Student: The target is an NADPH-dependent FMN reductase from a Candidatus Lokiarchaeota archaeon.

Target sequence: MLKKMRVLLLNGKRRNNEIISVLENTIIKQLENKNHEIDYILLKDKKIVPCQGCFECWIKTPGICKIDDYGREIVKKMVKSDLIIHLTPITFGGYSSESKKAIDRSIPVLLPFFKKMRGEIHHKQRYEKIASKIVIGYFEEDNDESEDKKGIFKELAYRNSLNMAGPVYEPLIYTGGQNFSEFKKKFDELLKKVEKVAI

Starting minibinder: QDEEFFMFAHGGKMYLLNLNTGELELFSRAPHLKDKDSDTAVFIPDKELSEEQKKLAKKAVEALRKKGFKVDVYEKDDKLYLEIR

The predicted pose of the binder on its target:
Amino acid sequence: MLKKMRVLLLNGKRRNNEIISVLENTIIKQLENKNHEIDYILLKDKKIVPCQGCFECWIKTPGICKIDDYGREIVKKMVKSDLIIHLTPITFGGYSSESKKAIDRSIPVLLPFFKKMRGEIHHKQRYEKIASKIVIGYFEEDNDESEDKKGIFKELAYRNSLNMAGPVYEPLIYTGGQNFSEFKKKFDELLKKVEKVAI
Amino acid sequence: QDEEFFMFAHGGKMYLLNLNTGELELFSRAPHLKDKDSDTAVFIPDKELSEEQKKLAKKAVEALRKKGFKVDVYEKDDKLYLEIR
């Protein structure tokens, strides 16, 4: 019996173009073909104040950010999800400002307990259910693509995986010179990996 | 080789406590966290405490008391709280 997953798709695009339109359609179509439930959020359309670094969600109101905006709703959705997909343009090798806001505002899912392993910080999780994550990066322009920026993006995903955890936590980069068949294949392989560990 | 840490607020400061060595470091000033009712809390969802969560709470309480803090532990609305004075 194949398990139907709850998938939270967080789209951090800042503008539309042909690349992101095809990526959106490809991701949604492959999830629908597997009968997964999709909760699609276009982040730029939501009021999300950036994390202020206050730590009140750990100290004063455990699990709840003091800022009452859509950032709280995203955390509620994350906790219920089996898979979280971060879809973002690669901006100077990093995430878009919209995707970064969503990630930074999600720290209420962490406990103020951590483990240091070989100099790296690993947060303890607040909830027993921990979604898998796929972090999909694309370049808005072909001439903005570089091996350095791809390397930075993968390193950021690795560092986030130490903090936010999940049974599967993988970056995936769409490179503008390859056809979408290669992207589809890699995404399908990751989906199968996620499905195997879904509770 | 693995070190475990607990971050908490007390007296308008954020501290980082090494649960293995008992070493206490100032992490940052946090005057916005100072008040009479400041708590450090471990959020537990609507389930019973896991064995891991119980162990973490015990480690934190022991380490805090050894450093001279007064620590009250209580449950409210299915959450475990550590009140540090």
């Amino acid at each position: 019996m194949l398990k139907k997953m709850r998938v939270l798709l967080l789209n951090g695009k800042r503008r539309n173009n042909e690349i992101i339109s095809v990526l959106e359609n490809t991701i949604i179509k492959q999830l629908e073909n597997k009968n997964h439930e999709i909760d699609y959020i276009l982040l730029k359309d939501k009021k999300i104040v950036p994390c202020q670094g206050c730590f009140e969600c750990w100290i004063k109101t455990p699990g709840i950010c003091k800022i009452d905006d859509y950032g709280r709703e995203i955390v509620k959705k994350m906790v219920k999800s089996d898979l979280i997909i971060h879809l973002t343009p690669i901006t100077f090798g990093g995430y878009s400002s919209e995707s970064k806001k969503a990630i930074d505002r999600s720290i209420p899912v962490l406990l103020p307990f951590f483990k240091k392993m070989r100099g790296e910080i690993h947060h303890k999780q607040r909830y027993e259910k921990i979604a898998s994550k796929i972090v999909i990066g694309y370049f808005e322009e072909d001439n903005d693509e570089s091996e350095d920026k791809k390397g930075i993006f993968k390193e950021l995903a690795y560092r986030n995986s130490l903090n936010m955890a999940g049974p599967v936590y993988e970056p995936l980069i769409y490179t503008g010179g390859q056809n979408f068949s290669e992207f589809k294949k890699k995404f399908d392989e990751l989906l199968k990996k996620v499905e195997k560990v879904a509770i | 080789q693995d070190e475990e840490f607990f971050m908490f607020a007390h007296g308008g400061k954020m501290y980082l406590l090494n649960l293995n060595t008992g070493e206490l470091e100032l992490f940052s000033r946090a005057p916005h966290l100072k008040d009479k009712d400041s708590d450090t809390a471990v959020f537990i969802p609507d389930k019973e405490l896991s064995e891991e969560q119980k162990k973490l709470a015990k480690k934190a309480v022991e380490a805090l008391r050894k450093k001279g803090f007064k620590v009250d532990v209580y449950e409210k609305d299915d959450k475990l709280y550590l009140e540090i004075r």

Tutor: All structures and outcomes here come from computation, with none measured by experiment.

Student: The binder's L19, in a loop, packs against the target's F113. Does L19→K bring stronger predicted binding than the starting design?

Tutor: No, predicted binding weakens. Lysine only grazes F113, and although a few contacts appear elsewhere, the binder's A9 loses the target's I59. A charged side chain probably covers an aromatic ring less well than leucine. The starting design remains the incumbent.

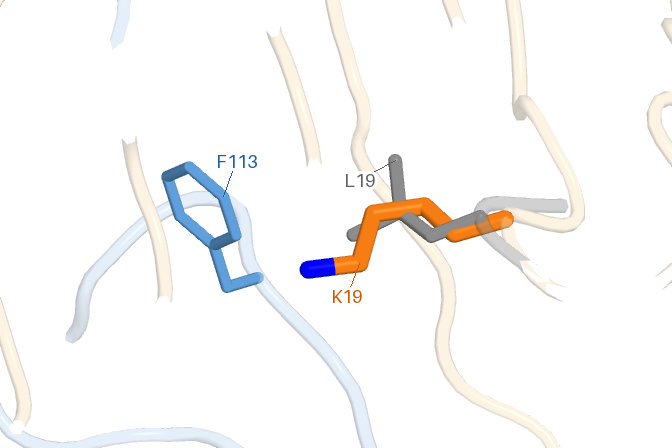
Close-up of L19→K beside the target's F113, with the old side chain gray, the new one orange and target residues blue. Each close-up shows one of several predicted models, with close polar atoms joined by dashes; the text follows the consensus of the predictions, so the two can differ.

Student: The binder's loop residue P45 rests on the target's Y127. Where does the P45→K variant land relative to the incumbent?

Tutor: Above it in the predictions, so it becomes the incumbent. K45 has no lasting contact with the target, which leaves the gain unexplained. Removing proline may let the loop settle more comfortably.

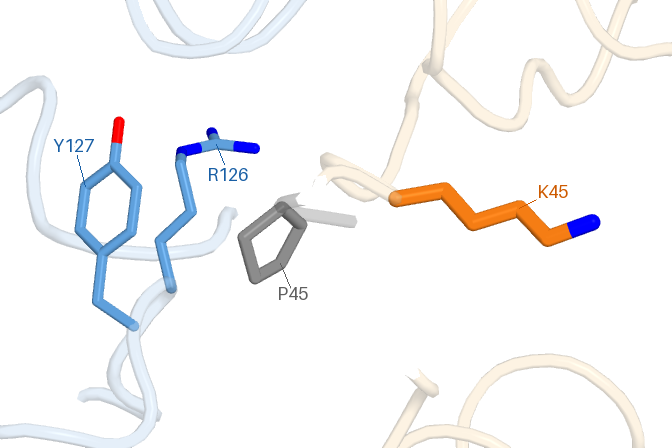
Close-up of P45→K with the target's R126 and Y127.

Student: E4, on the binder's first strand, brushes the target's F114, K115 and K124. Is E4→R a neutral change?

Tutor: No, it is predicted to be highly detrimental. Arginine puts positive charge near K115 and K124, and the binder's D2 loses its packing and salt bridge with K115. Repulsion from these lysines is the likely cause.

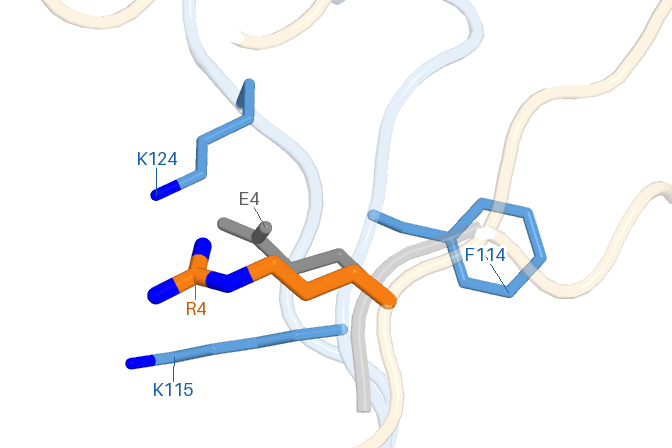
Close-up of E4→R with the target's F114, K115 and K124.

Student: On the same strand, F6 sits against the target's P112 and F113. Does F6→W improve binding, or is it a liability?

Tutor: It is a serious liability in the model. Tryptophan touches the same residues, and the binder's H32 even gains a backbone hydrogen bond to the target's K60, so the contacts don't account for the drop. The larger ring may simply fit poorly.

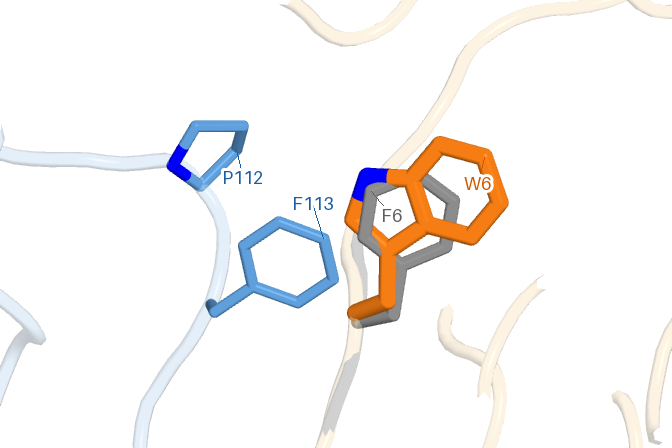
Close-up of F6→W with the target's P112 and F113.

Student: The binder's loop residue F43 packs against the target's L111 and F113. Is the effect of F43→L on affinity positive, negative or null?

Tutor: Null, as computed, and F43 stays. Leucine keeps both partners, suggesting that this spot can use a nonpolar side chain without needing a ring.

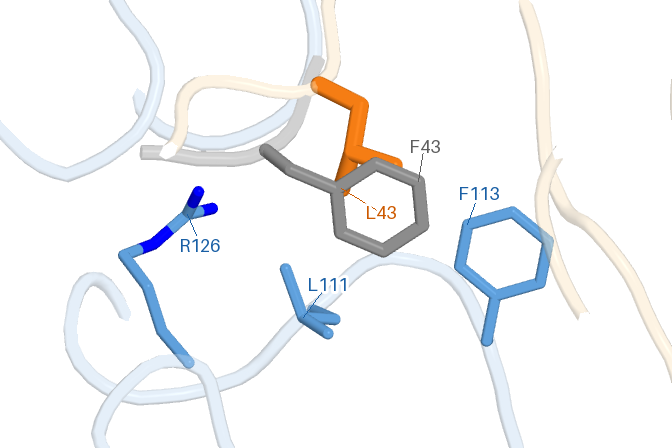
Close-up of F43→L with the target's L111, F113 and R126.

Student: The binder's A30, in a loop, has no regular partner, and D39, on the fourth strand, grazes the target's K60. Is A30→L + D39→Q harmful or helpful?

Tutor: Neither, apparently: predicted binding is about the same, and neither is kept. L30 reaches the target's F55 and Q39 brushes I59 and K60, while the binder's L33 loses the target's E56. The gains and the loss may offset each other.

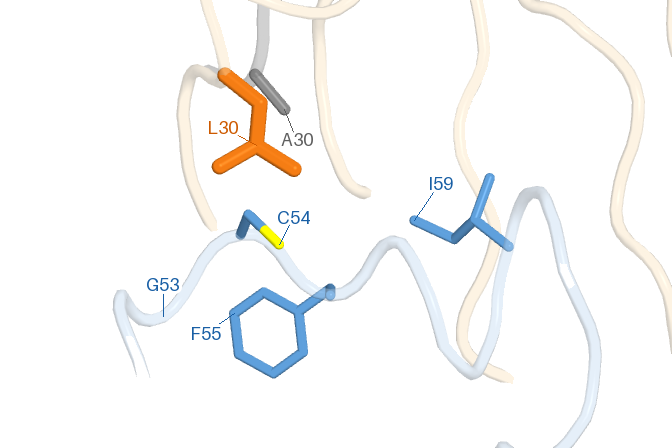
Close-up of A30→L with the target's G53, C54, F55 and I59.

Student: F6 packs on the target's P112 and F113, while K55, in the binder's helix, makes no steady contact. Does F6→L + K55→R give stronger binding than the incumbent?

Tutor: Yes, stronger binding is predicted, and both substitutions join K45 in the new incumbent. L6 keeps the same partners, and R55 lies near the target's K124, a like charge that offers no obvious benefit. A smaller residue fitting better at position 6 would agree with the tryptophan result, but neither substitution can be credited separately.

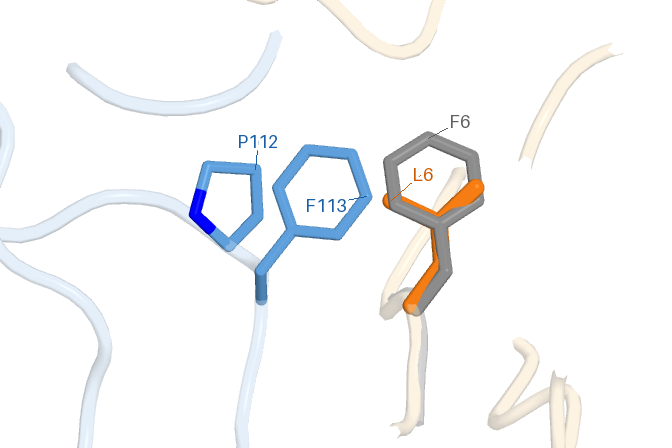
Close-up of F6→L with the target's P112 and F113.

Student: In the binder's loops, E3 pairs backbone to backbone with the target's K116, and D35 forms a salt bridge with its K60. Where does E3→R + D35→E land?

Tutor: Far below the incumbent, by prediction. R3 keeps the backbone bond, but E35 loses contact. The binder's D37 takes over the bridge to K60, and its L33 slips off the target's I59. Either positive charge beside a lysine-rich strand or the rearranged loop could be responsible.

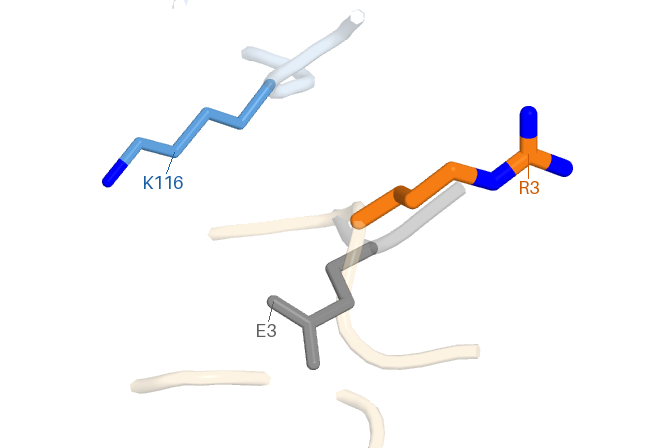
Close-up of E3→R with the target's K116.

Student: The binder's loop residue K36 has no steady partner, and A41, on the fourth strand, just touches the target's I59. Is K36→Y + A41→I neutral?

Tutor: No, it is modelled as detrimental. Y36 packs on the target's I59 and K60 and hydrogen-bonds to the I59 backbone, while I41 reaches F113. However, the binder loses the bridge from D35 to K60, the hydrogen bond from Q53 to the target's R126, and the packing of Y81 on its P62. The new contacts seem to come at the expense of existing ones.

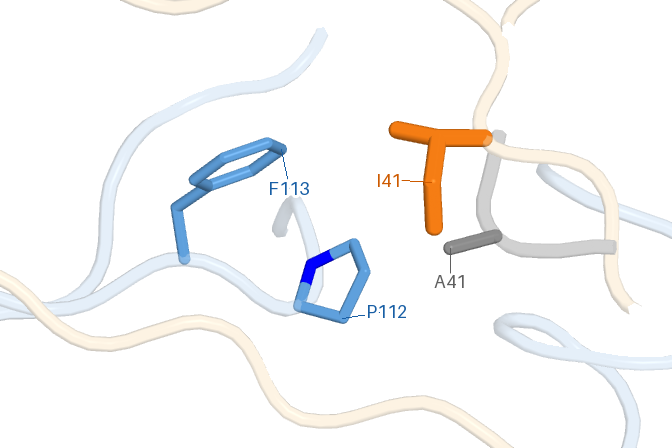
Close-up of A41→I with the target's P112 and F113, the old binder laid onto the new pose.

Student: Does K36→Y alone, replacing that unengaged lysine, improve binding, or is it a liability?

Tutor: It is a predicted liability. Tyrosine packs against the target's K60 and hydrogen-bonds to it, but the binder's D35 and L33 both lose K60, and its H32 loses the target's E56. The ring probably competes with its own neighbors for that lysine.

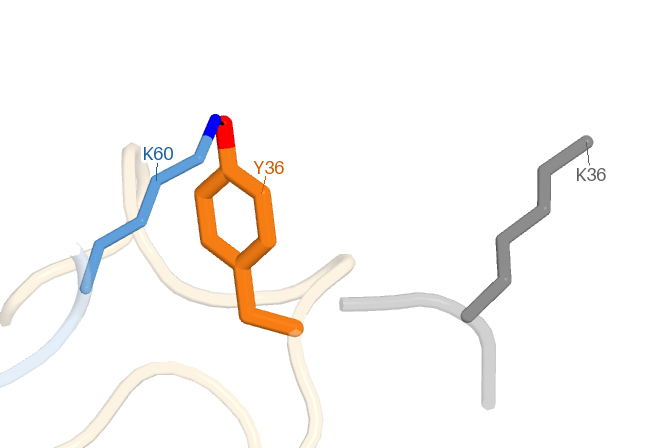
Close-up of K36→Y with the target's K60, the old binder laid onto the new pose.

Student: In the current incumbent, E4 packs on the target's K115 and forms a salt bridge with K124. Is the effect of E4→I positive, negative or null?

Tutor: Negative, in the model. Isoleucine only skims the target's F113, F114 and K115. The bridge to K124 goes, as does the one from the binder's D35 to the target's K60. Together with the arginine result, this suggests that position 4 benefits from an acid: removing the charge costs something, and reversing it costs a lot.

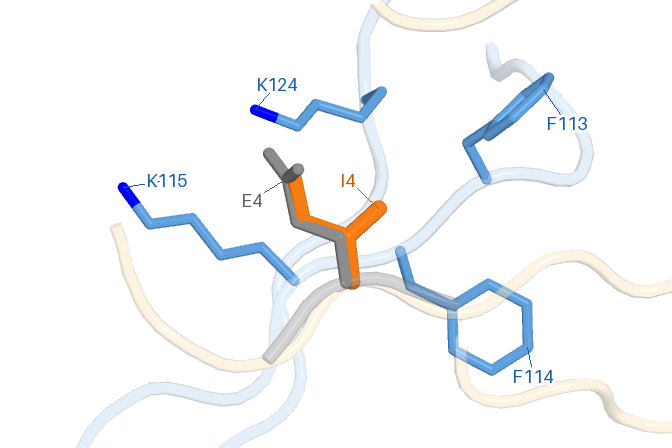
Close-up of E4→I with the target's F113, F114, K115 and K124.

Student: M7, on the binder's first strand, packs on the target's W58 and F114 and makes a backbone hydrogen bond with P112. The binder's R55 sits near the target's K124. Is M7→R + R55→L harmful or helpful?

Tutor: Very harmful, apparently, going by the prediction. R7 keeps the backbone bond and F114 and adds a hydrogen bond to the target's H123, but gives up W58. L55 has no steady contact, and the binder's Q53 loses the target's R126. Placing a charge between aromatic residues is a plausible cause, though the loss of R55 may contribute.

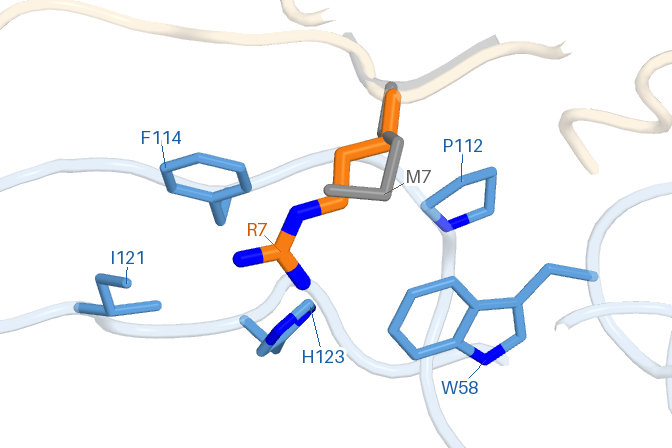
Close-up of M7→R with the target's W58, P112, F114, I121 and H123.

Student: The binder's K36 makes no steady contact, and its loop residue I44 has a backbone hydrogen bond to the target's R126. Does K36→Y + I44→K strengthen binding?

Tutor: No, it is expected to weaken. Y36 leans on the target's K60, and D35 again loses its bridge. K44 packs against R126 and Y127 but lacks the backbone bond. Since the tyrosine is unfavorable alone, this says little about K44.

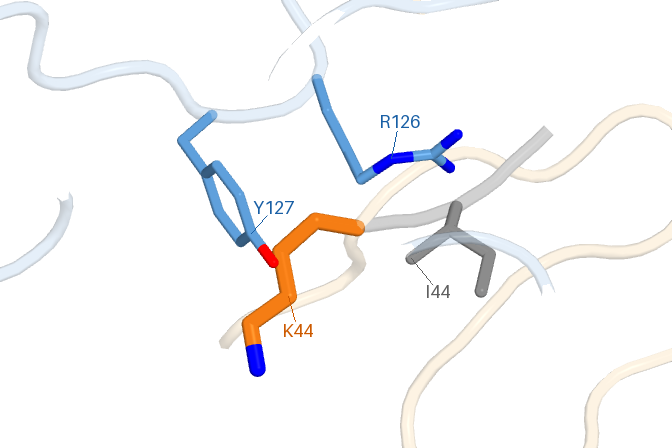
Close-up of I44→K with the target's R126 and Y127, the old binder laid onto the new pose.

Student: S28, on the binder's third strand, has no lasting contact with the target. Where does S28→R land?

Tutor: On par with the incumbent in the predictions, so serine stays. Arginine brushes the target's G53 and F55, while the binder's Q53 loses its bond to the target's R126. This position seems peripheral enough to tolerate a long, charged side chain.

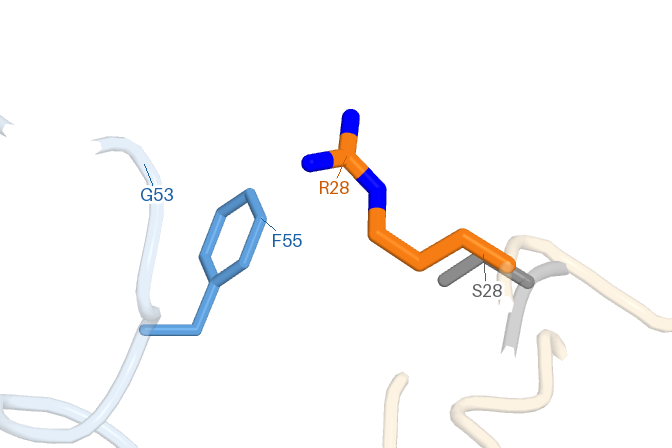
Close-up of S28→R with the target's G53 and F55.

Student: Is I44→K neutral by itself, at the residue whose backbone bonds to the target's R126?

Tutor: No, it is computed to be detrimental. Lysine packs on the target's Y127, but the bond to R126 disappears, along with the bridge from the binder's D35 to the target's K60. Lysine has the same backbone groups as isoleucine, so the loop has probably shifted, perhaps because of the nearby positive charge of R126.

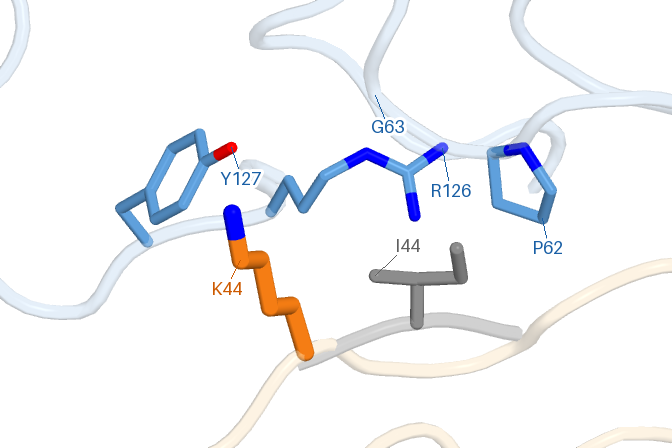
Close-up of I44→K with the target's P62, G63, R126 and Y127.

Student: D39, on the binder's fourth strand, has no steady partner in this incumbent. Does D39→Q alone improve binding, or is it a liability?

Tutor: Neither; it is predicted to be neutral and is not kept. Glutamine grazes the target's I59, and the binder's V42 gains a backbone hydrogen bond to the target's R126. The charge at position 39 seems to matter little.

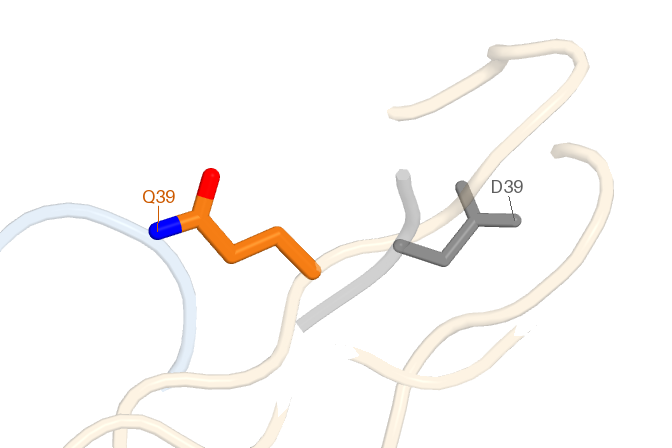
Close-up of D39→Q, with no target residue near enough to be drawn.

Student: In the binder's loops, A30 is unengaged and V42 lightly touches the target's W58, I59 and P112. Is the effect of A30→L + V42→Q positive, negative or null?

Tutor: Negative, as modelled. L30 packs on the target's F55 and Q42 on its P62, but the binder's Y81 loses P62 and its D35 loses the target's K60. A30→L was tolerated in an earlier pair, so suspicion falls on the polar glutamine in nonpolar surroundings, though no variant isolates it.

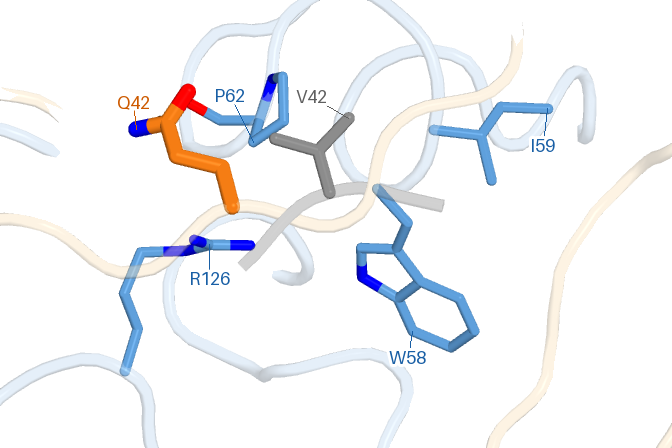
Close-up of V42→Q with the target's W58, I59, P62 and R126.

Student: Which design comes out best overall?

Tutor: The one carrying F6→L + P45→K + K55→R. It is predicted to bind better than the start, and its modelled interface is confident.

Final sequence: QDEEFLMFAHGGKMYLLNLNTGELELFSRAPHLKDKDSDTAVFIKDKELSEEQKRLAKKAVEALRKKGFKVDVYEKDDKLYLEIR

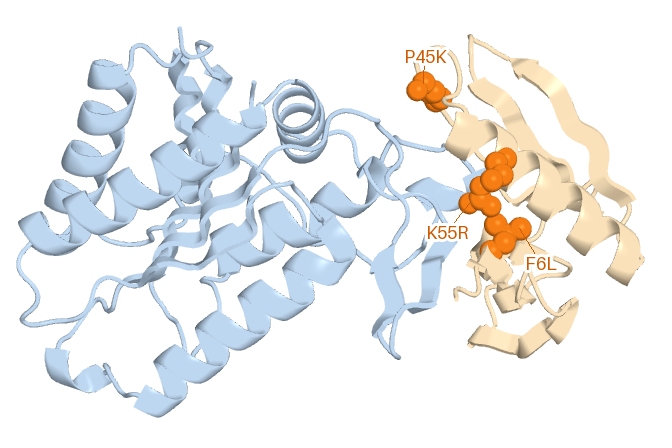
The final complex, with the target pale blue, the binder pale orange and side chains that differ from the start as orange spheres.

Student: What does this target want from a binder?

Tutor: The predictions favor a strand whose backbone pairs with the target's P112, F114 and K116, here through the binder's M7, F5 and E3. Nonpolar side chains cover the nearby rings: the binder's L6, L19, L56 and A60 on F113, its F5, M7 and L16 on F114, M7 also on W58, and M14 and F27 on F55.

Around that core, they favor acids facing the target's lysines, with the binder's E4 and E52 at K124 and D35 at K60. The D35 bridge disappears in many of the variants predicted to be weaker, though that does not prove it is the cause. The best design also holds the target's R126 through I44 and Q53, and has lysine in place of proline at 45.

The binder's positions 28, 39 and 43 tolerate the substitutions tried. The predictions argue against losing the acid at 4, tryptophan at 6, lysine at 19 or 44, tyrosine at 36 and, less certainly, arginine at 7. A new contact seems to be worth little here if it displaces those already in place.